# Editing a Nanobody Against the Acidic Strands of Major Sperm Protein

Target, major sperm protein from the nematode Bursaphelenchus (possibly one domain of it): MPVTLEPHEERRGSIYALSNSSSYSNLAETFNLHTEILPNKPHEPTFKLGLEPIDGACFRIDQNHSEPAHIRIFLENNTDQRQTFKIKTTLTEKLRAKPPLGIIEPHSELSIRISYNAKEIPDGLHYIAIYHIKLTDQTDEELKDLREFWKKNPNFDGVRRIVLNFEIDFADE
Starting binder, a nanobody of 113 residues: QVQLQESGGGLVQPGGSLRLSCAASGTIIERNPMGWYRQAPGKERELVASIFTSGSLNYAESVEGRFTISRDNVKNTLYLQMNSLKPEDTAMYYCRDKYRDSWGQGTQVTVSS

Major sperm protein is the nematode protein whose filaments drive the crawling of sperm. Residues in both chains are numbered sequentially from the first one shown, so the nanobody numbers follow no antibody scheme.

The site is a patch of neighboring strands edged by loops. The strands supply three acids, E52, E76 and E109, along with G50, L51, R72, F74, H107 and S108; the loops add I54, N78 and D80. In the starting design, CDR1 offers P33, which rests against the target's E52 and I54. CDR2 offers S50, F52, T53 and N58, which meet the target's G50, E52, E76 and N78. CDR3 brings two basic residues, R96 and K98, which form salt bridges with the target's E109 and E76. Framework residues Y37, E46, L47 and E61 complete the contact.

Both the complexes and the binding outcomes described here are computed from models, not measured in a laboratory, so whether any of these designs really binds is unknown. Each design is compared with the incumbent, the best design so far.

1. The edit is R31K, in CDR1. In the incumbent, which here is the starting design, the binder's R31 makes only marginal contact with the target's F31. The edit keeps the positive charge and changes the shape of the group that carries it. The new design is expected to be a weaker binder, and the incumbent stays. The model does not place K31 reliably, so there are no new contacts to compare, and the slight contact of the old residue does not explain the drop.

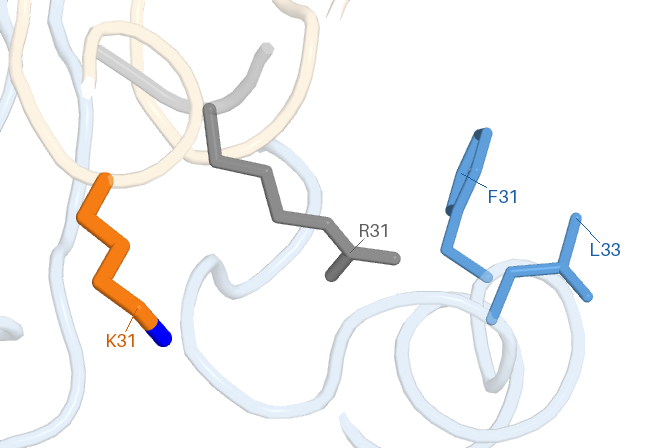
Close-up of the R31K edit, with the old side chain in gray, the new one in orange and the target's F31 and L33 in blue. Throughout, dashed lines are the polar contacts of just the one model drawn; the text goes by what most predictions agree on, which may be fewer bonds.

2. T53K changes a CDR2 residue that holds the target's E52 in two ways, with a hydrogen bond from its backbone and another from its side chain. Lysine brings a positive charge toward that acid, but it is much longer than threonine and has no hydroxyl. Predicted binding is weaker, and the starting design remains the incumbent. The position of K53 is uncertain in the model. A likely reason is that a long side chain fits poorly where a small hydroxyl had been, and that attraction to the acid does not make up for it.

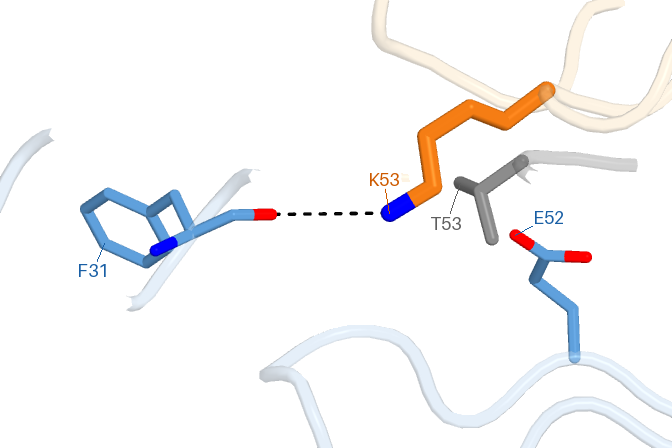
Close-up of the T53K edit, with the target's F31 and E52.

3. The next edit, F52V, is also in CDR2. The binder's F52 lies against the target's G50, E52 and E76, covering the strands with a broad aromatic ring. Valine is still hydrophobic but much smaller. Computed binding goes down, and F52 is kept. No dependable contacts can be listed for V52. The loss probably reflects the smaller surface that valine can offer to the strands.

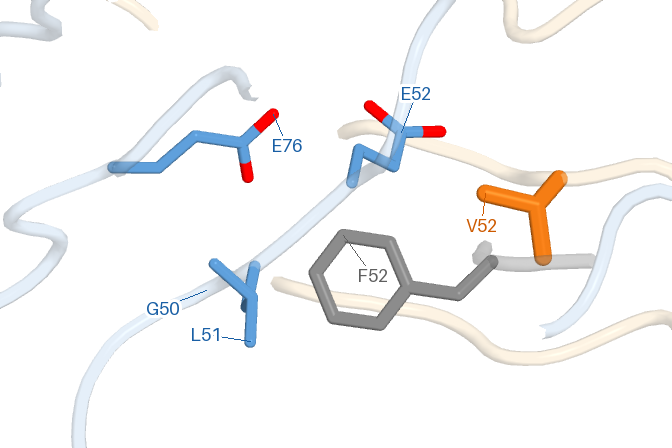
Close-up of the F52V edit, with the target's G50, L51, E52 and E76.

4. S50K replaces a small CDR2 residue whose side chain hydrogen-bonds to the target's E76. On charge alone, lysine looks like a natural partner for an acid. The design is nonetheless expected to be a weaker binder than the incumbent, which is unchanged. The model gives no trustworthy placement for K50. Size is the plausible problem, since lysine is far bulkier than serine, and the binder's K98 already pairs with the same acid.

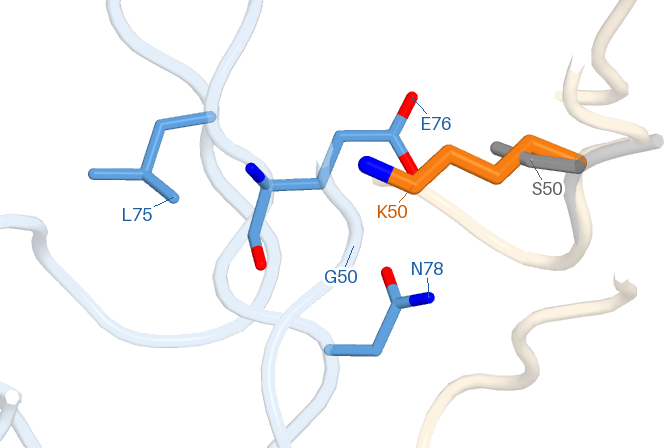
Close-up of the S50K edit, laid onto the earlier design's pose, with the target's G50, L75, E76 and N78.

5. N58S shortens a residue at the end of CDR2. The binder's N58 both hydrogen-bonds to the target's N78 and rests against it. Serine is smaller but still polar. Predicted binding is stronger, so this design becomes the new incumbent and S58 is carried forward. S58 keeps the hydrogen bond to N78 and gives up the wider contact. The smaller side chain may simply sit more easily beside N78, though the listed contacts alone do not account for the gain.

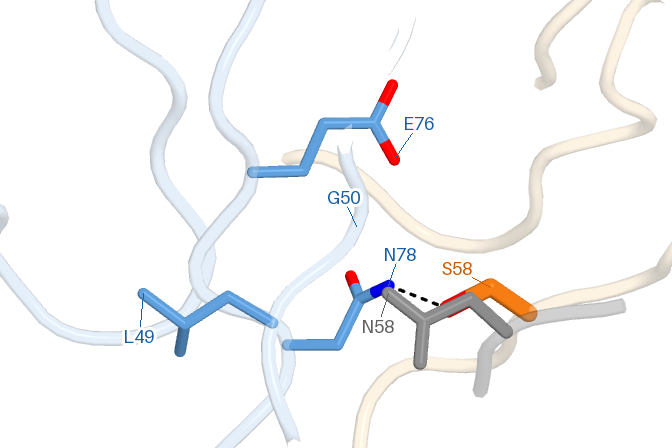
Close-up of the N58S edit, with the target's L49, G50, E76 and N78.

6. In CDR1, N32S exchanges one small polar residue for another. The binder's N32 has no lasting contact with the target in the incumbent. The edited design comes out as a weaker predicted binder, and N32 stays. Nothing firm can be said about where S32 sits. With no contact lost, the interface offers no explanation for this result.

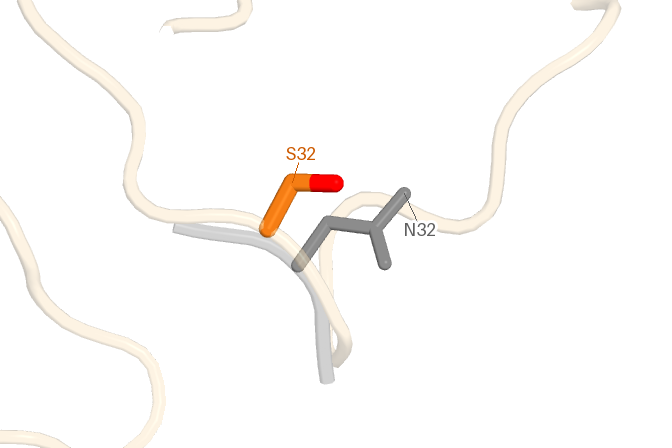
Close-up of the N32S edit, where no target residue is close enough to be drawn.

7. Two CDR2 edits come together in S54K/S58G. The binder's S54 has no steady partner on the target, while S58 holds the hydrogen bond to the target's N78. The first edit adds a long, charged side chain; the second removes a side chain altogether. This design is expected to be a much weaker binder, and the incumbent stands. Neither new residue is placed with confidence. Glycine has no side chain with which to replace the bond to N78, which may contribute, but the separate effects of the two edits cannot be told apart.

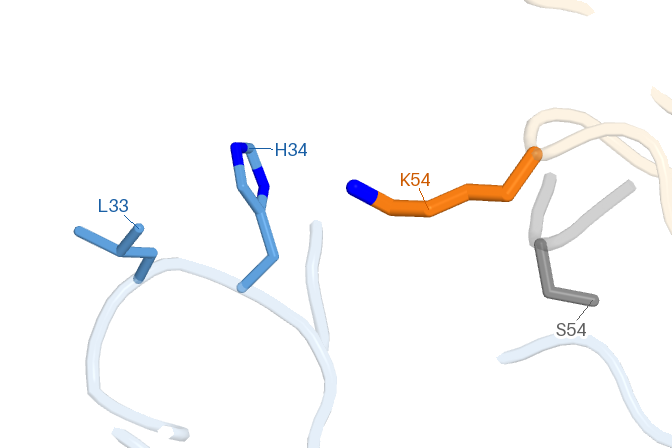
Close-up of S54K, one of the two edits in this design, with the target's L33 and H34.

8. S54F/S58F alters the same pair, this time placing a large aromatic ring at each position. As before, the binder's S54 touches nothing steadily and S58 hydrogen-bonds to the target's N78. Computed binding goes down by a large margin, and both serines remain. The model is unsure of both rings. Phenylalanine is bulky and cannot form the side-chain hydrogen bond that S58 makes, a plausible source of trouble, though the blame cannot be divided between the edits.

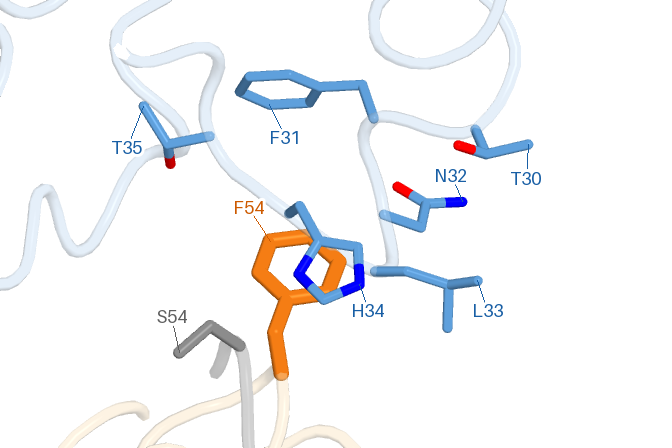
Close-up of S54F, one of the two edits in this design, laid onto the earlier design's pose, with the target's T30, F31, N32, L33, H34 and T35.

9. T53S/R100S pairs a CDR2 edit with one in CDR3. The binder's T53 hydrogen-bonds to the target's E52 through both backbone and side chain, and also rests against it. R100 has no steady contact with the target. Predicted binding is stronger, and both edits pass into the new incumbent. S53 keeps both hydrogen bonds to E52 without the wider contact, S100 still touches nothing steadily, and the whole pose shifts. Serine retains the hydroxyl of threonine in a smaller side chain, which fits the preserved bonds, but the gain cannot be assigned to either edit.

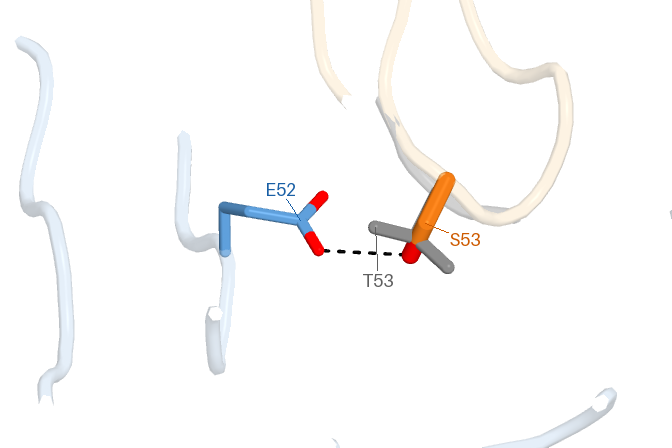
Close-up of T53S, one of the two edits in this design, with the old binder laid onto the new pose and the target's E52.

10. K98P falls in the middle of CDR3. In the incumbent, the binder's K98 forms salt bridges with two of the target's acids, E76 and E109. Proline is uncharged and rigid. The design is expected to be a far weaker binder, and K98 is retained. P98 has no reliable placement in the model. The likely reason is direct: a positive charge that served two acids is gone, and proline cannot replace it.

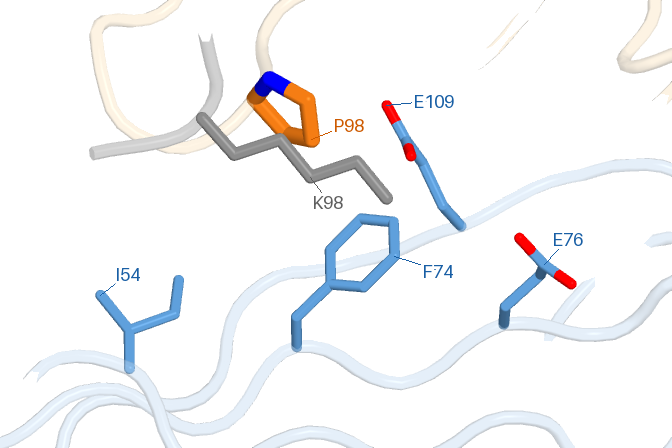
Close-up of the K98P edit, with the target's I54, F74, E76 and E109.

11. S54E tests CDR2 position 54 alone, giving an acidic side chain to a residue that has no steady contact with the target. Predicted binding is weaker, and S54 stays. This time the new side chain can be followed. E54 reaches the target's I54 but also comes close to E52, which carries the same negative charge. The pose shifts, P33 loses its contact with I54, and E61 loses its hydrogen bond to the backbone of the target's D80. Repulsion between the two acids is a reasonable explanation.

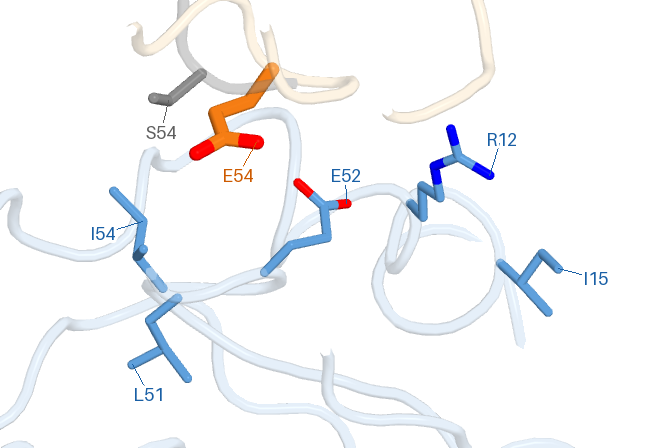
Close-up of the S54E edit, with the target's R12, I15, L51, E52 and I54.

12. With S53N the edits return to the residue that grips the target's E52 through a backbone and a side-chain hydrogen bond. Asparagine is polar too, but it is larger than serine and carries an amide in place of the hydroxyl. Computed binding falls sharply, and the incumbent keeps S53. The model does not settle on a position for N53. The result suggests that polarity alone is not enough here, and that a small hydroxyl suits the spot better than a bulkier amide.

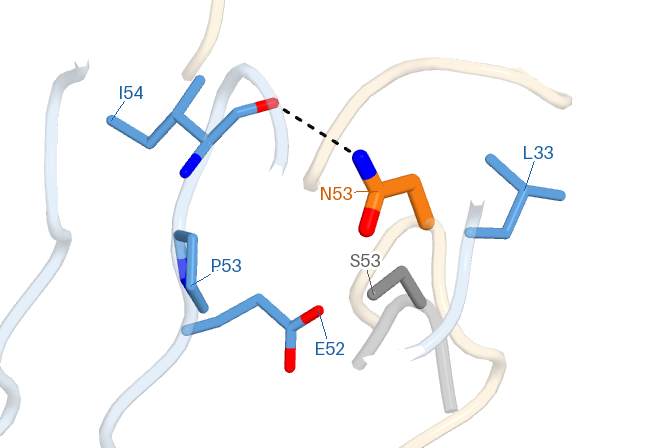
Close-up of the S53N edit, with the target's L33, E52, P53 and I54.

13. L57F enlarges a hydrophobic CDR2 residue that has no steady contact with the target. Predicted binding is about the same, so the incumbent is not replaced. F57 makes no steady contact either. The pose shifts, and the binder's Y99 gains a contact with the target's F31. That extra aromatic contact brings no clear predicted benefit, and a residue that stays off the target would be expected to have little direct influence.

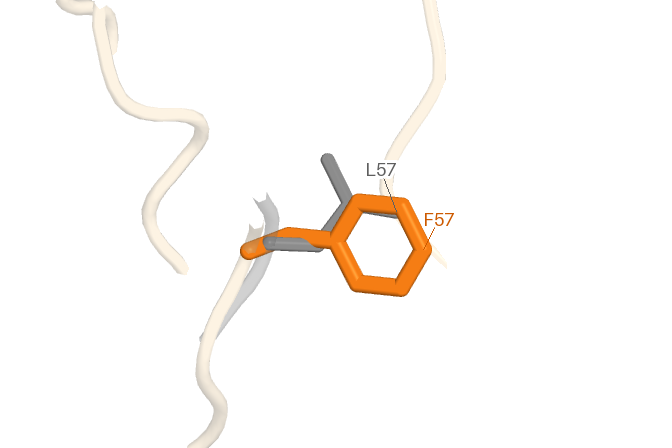
Close-up of the L57F edit, where no target residue is close enough to be drawn.

14. S50K is tried again, now on an incumbent that carries S53, S58 and S100. The binder's S50 still hydrogen-bonds to the target's E76. The design is expected to be a much weaker binder than this incumbent, and S50 remains. Once more K50 cannot be placed with confidence. The changed surroundings have not made room for lysine, which again points to its bulk, while K98 already supplies positive charge to E76.

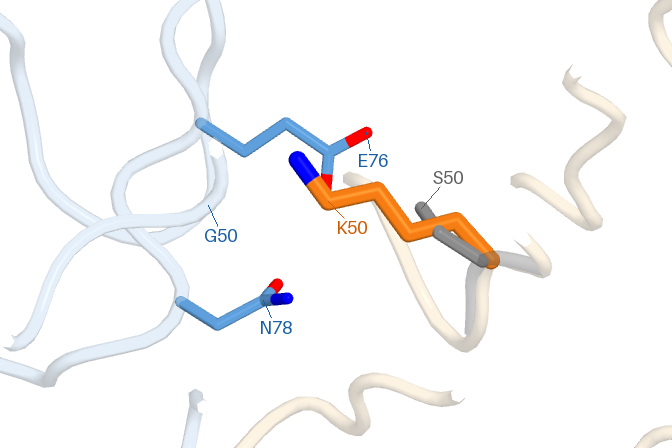
Close-up of the S50K edit on the newer incumbent, laid onto the earlier design's pose, with the target's G50, E76 and N78.

15. P33Y puts a large aromatic residue with a hydroxyl into CDR1. The binder's P33 rests against the target's E52 and I54 and makes no hydrogen bond with its side chain. Predicted binding is far stronger, and Y33 joins the new incumbent. Y33 lies against the target's E52 and F74 and hydrogen-bonds to E76. The pose also shifts: L47 now meets H107, K98 rests against E109, and Y99 hydrogen-bonds to E52, while E61 gives up its contacts with D80. Tyrosine probably suits this spot because its ring can cover F74 while its hydroxyl serves an acid.

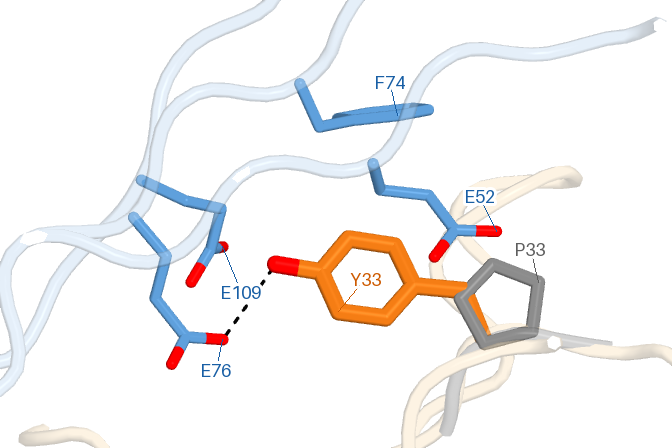
Close-up of the P33Y edit, with the old binder laid onto the new pose and the target's E52, F74, E76 and E109.

16. R31N/S54D joins a CDR1 edit to one in CDR2. Neither the binder's R31 nor its S54 has a steady contact with the target in the incumbent. One edit removes a positive charge and the other adds a negative one. Computed binding is essentially unchanged, and the incumbent is kept. N31 and D54 make no steady contacts, which fits the flat result, although opposing small effects could be hidden in the pair.

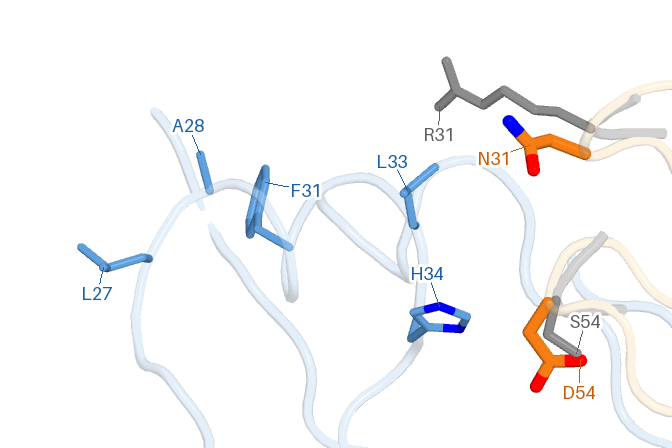
Close-up of the R31N and S54D edits, with the target's L27, A28, F31, L33 and H34.

The best design overall is therefore the one that gained P33Y, and it also carries T53S, N58S and R100S. It is predicted to bind far more strongly than the starting design.

Final binder: QVQLQESGGGLVQPGGSLRLSCAASGTIIERNYMGWYRQAPGKERELVASIFSSGSLSYAESVEGRFTISRDNVKNTLYLQMNSLKPEDTAMYYCRDKYSDSWGQGTQVTVSS

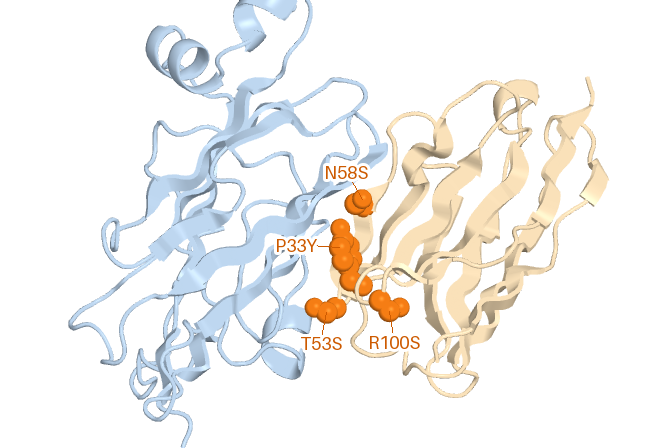
The whole final complex, with the target in pale blue, the binder in pale orange and the side chains that differ from the start as orange spheres.

What this target wants from a binder, as far as the predictions show, is positive charge in a few places and compact polar groups around it. The acids E52, E76 and E109 dominate the site. K98 answers E76 and E109, and losing it to proline is predicted to be very costly. R96 pairs with E109 and Y37 hydrogen-bonds to it, though neither was varied.

More positive charge is not automatically better. Lysine is predicted to weaken binding at positions 50 and 53, even though both face acids. Position 50 favors serine. Position 53 favors a small hydroxyl residue; serine is in the best design, but it arrived together with R100S, so its advantage over threonine is not proven. At position 58, serine is favored over asparagine. Glycine and phenylalanine did badly there, but only alongside changes at position 54.

Aromatic side chains are favored where they can cover the strands: tyrosine at 33, which also hydrogen-bonds to E76, and phenylalanine at 52, where valine is predicted to be weaker. At position 54, glutamate is best avoided because it comes close to E52. Aspartate there looked neutral, though only in combination with R31N. Finally, a residue without steady contacts is not always free to change, since N32S is predicted to weaken binding for reasons the interface does not reveal.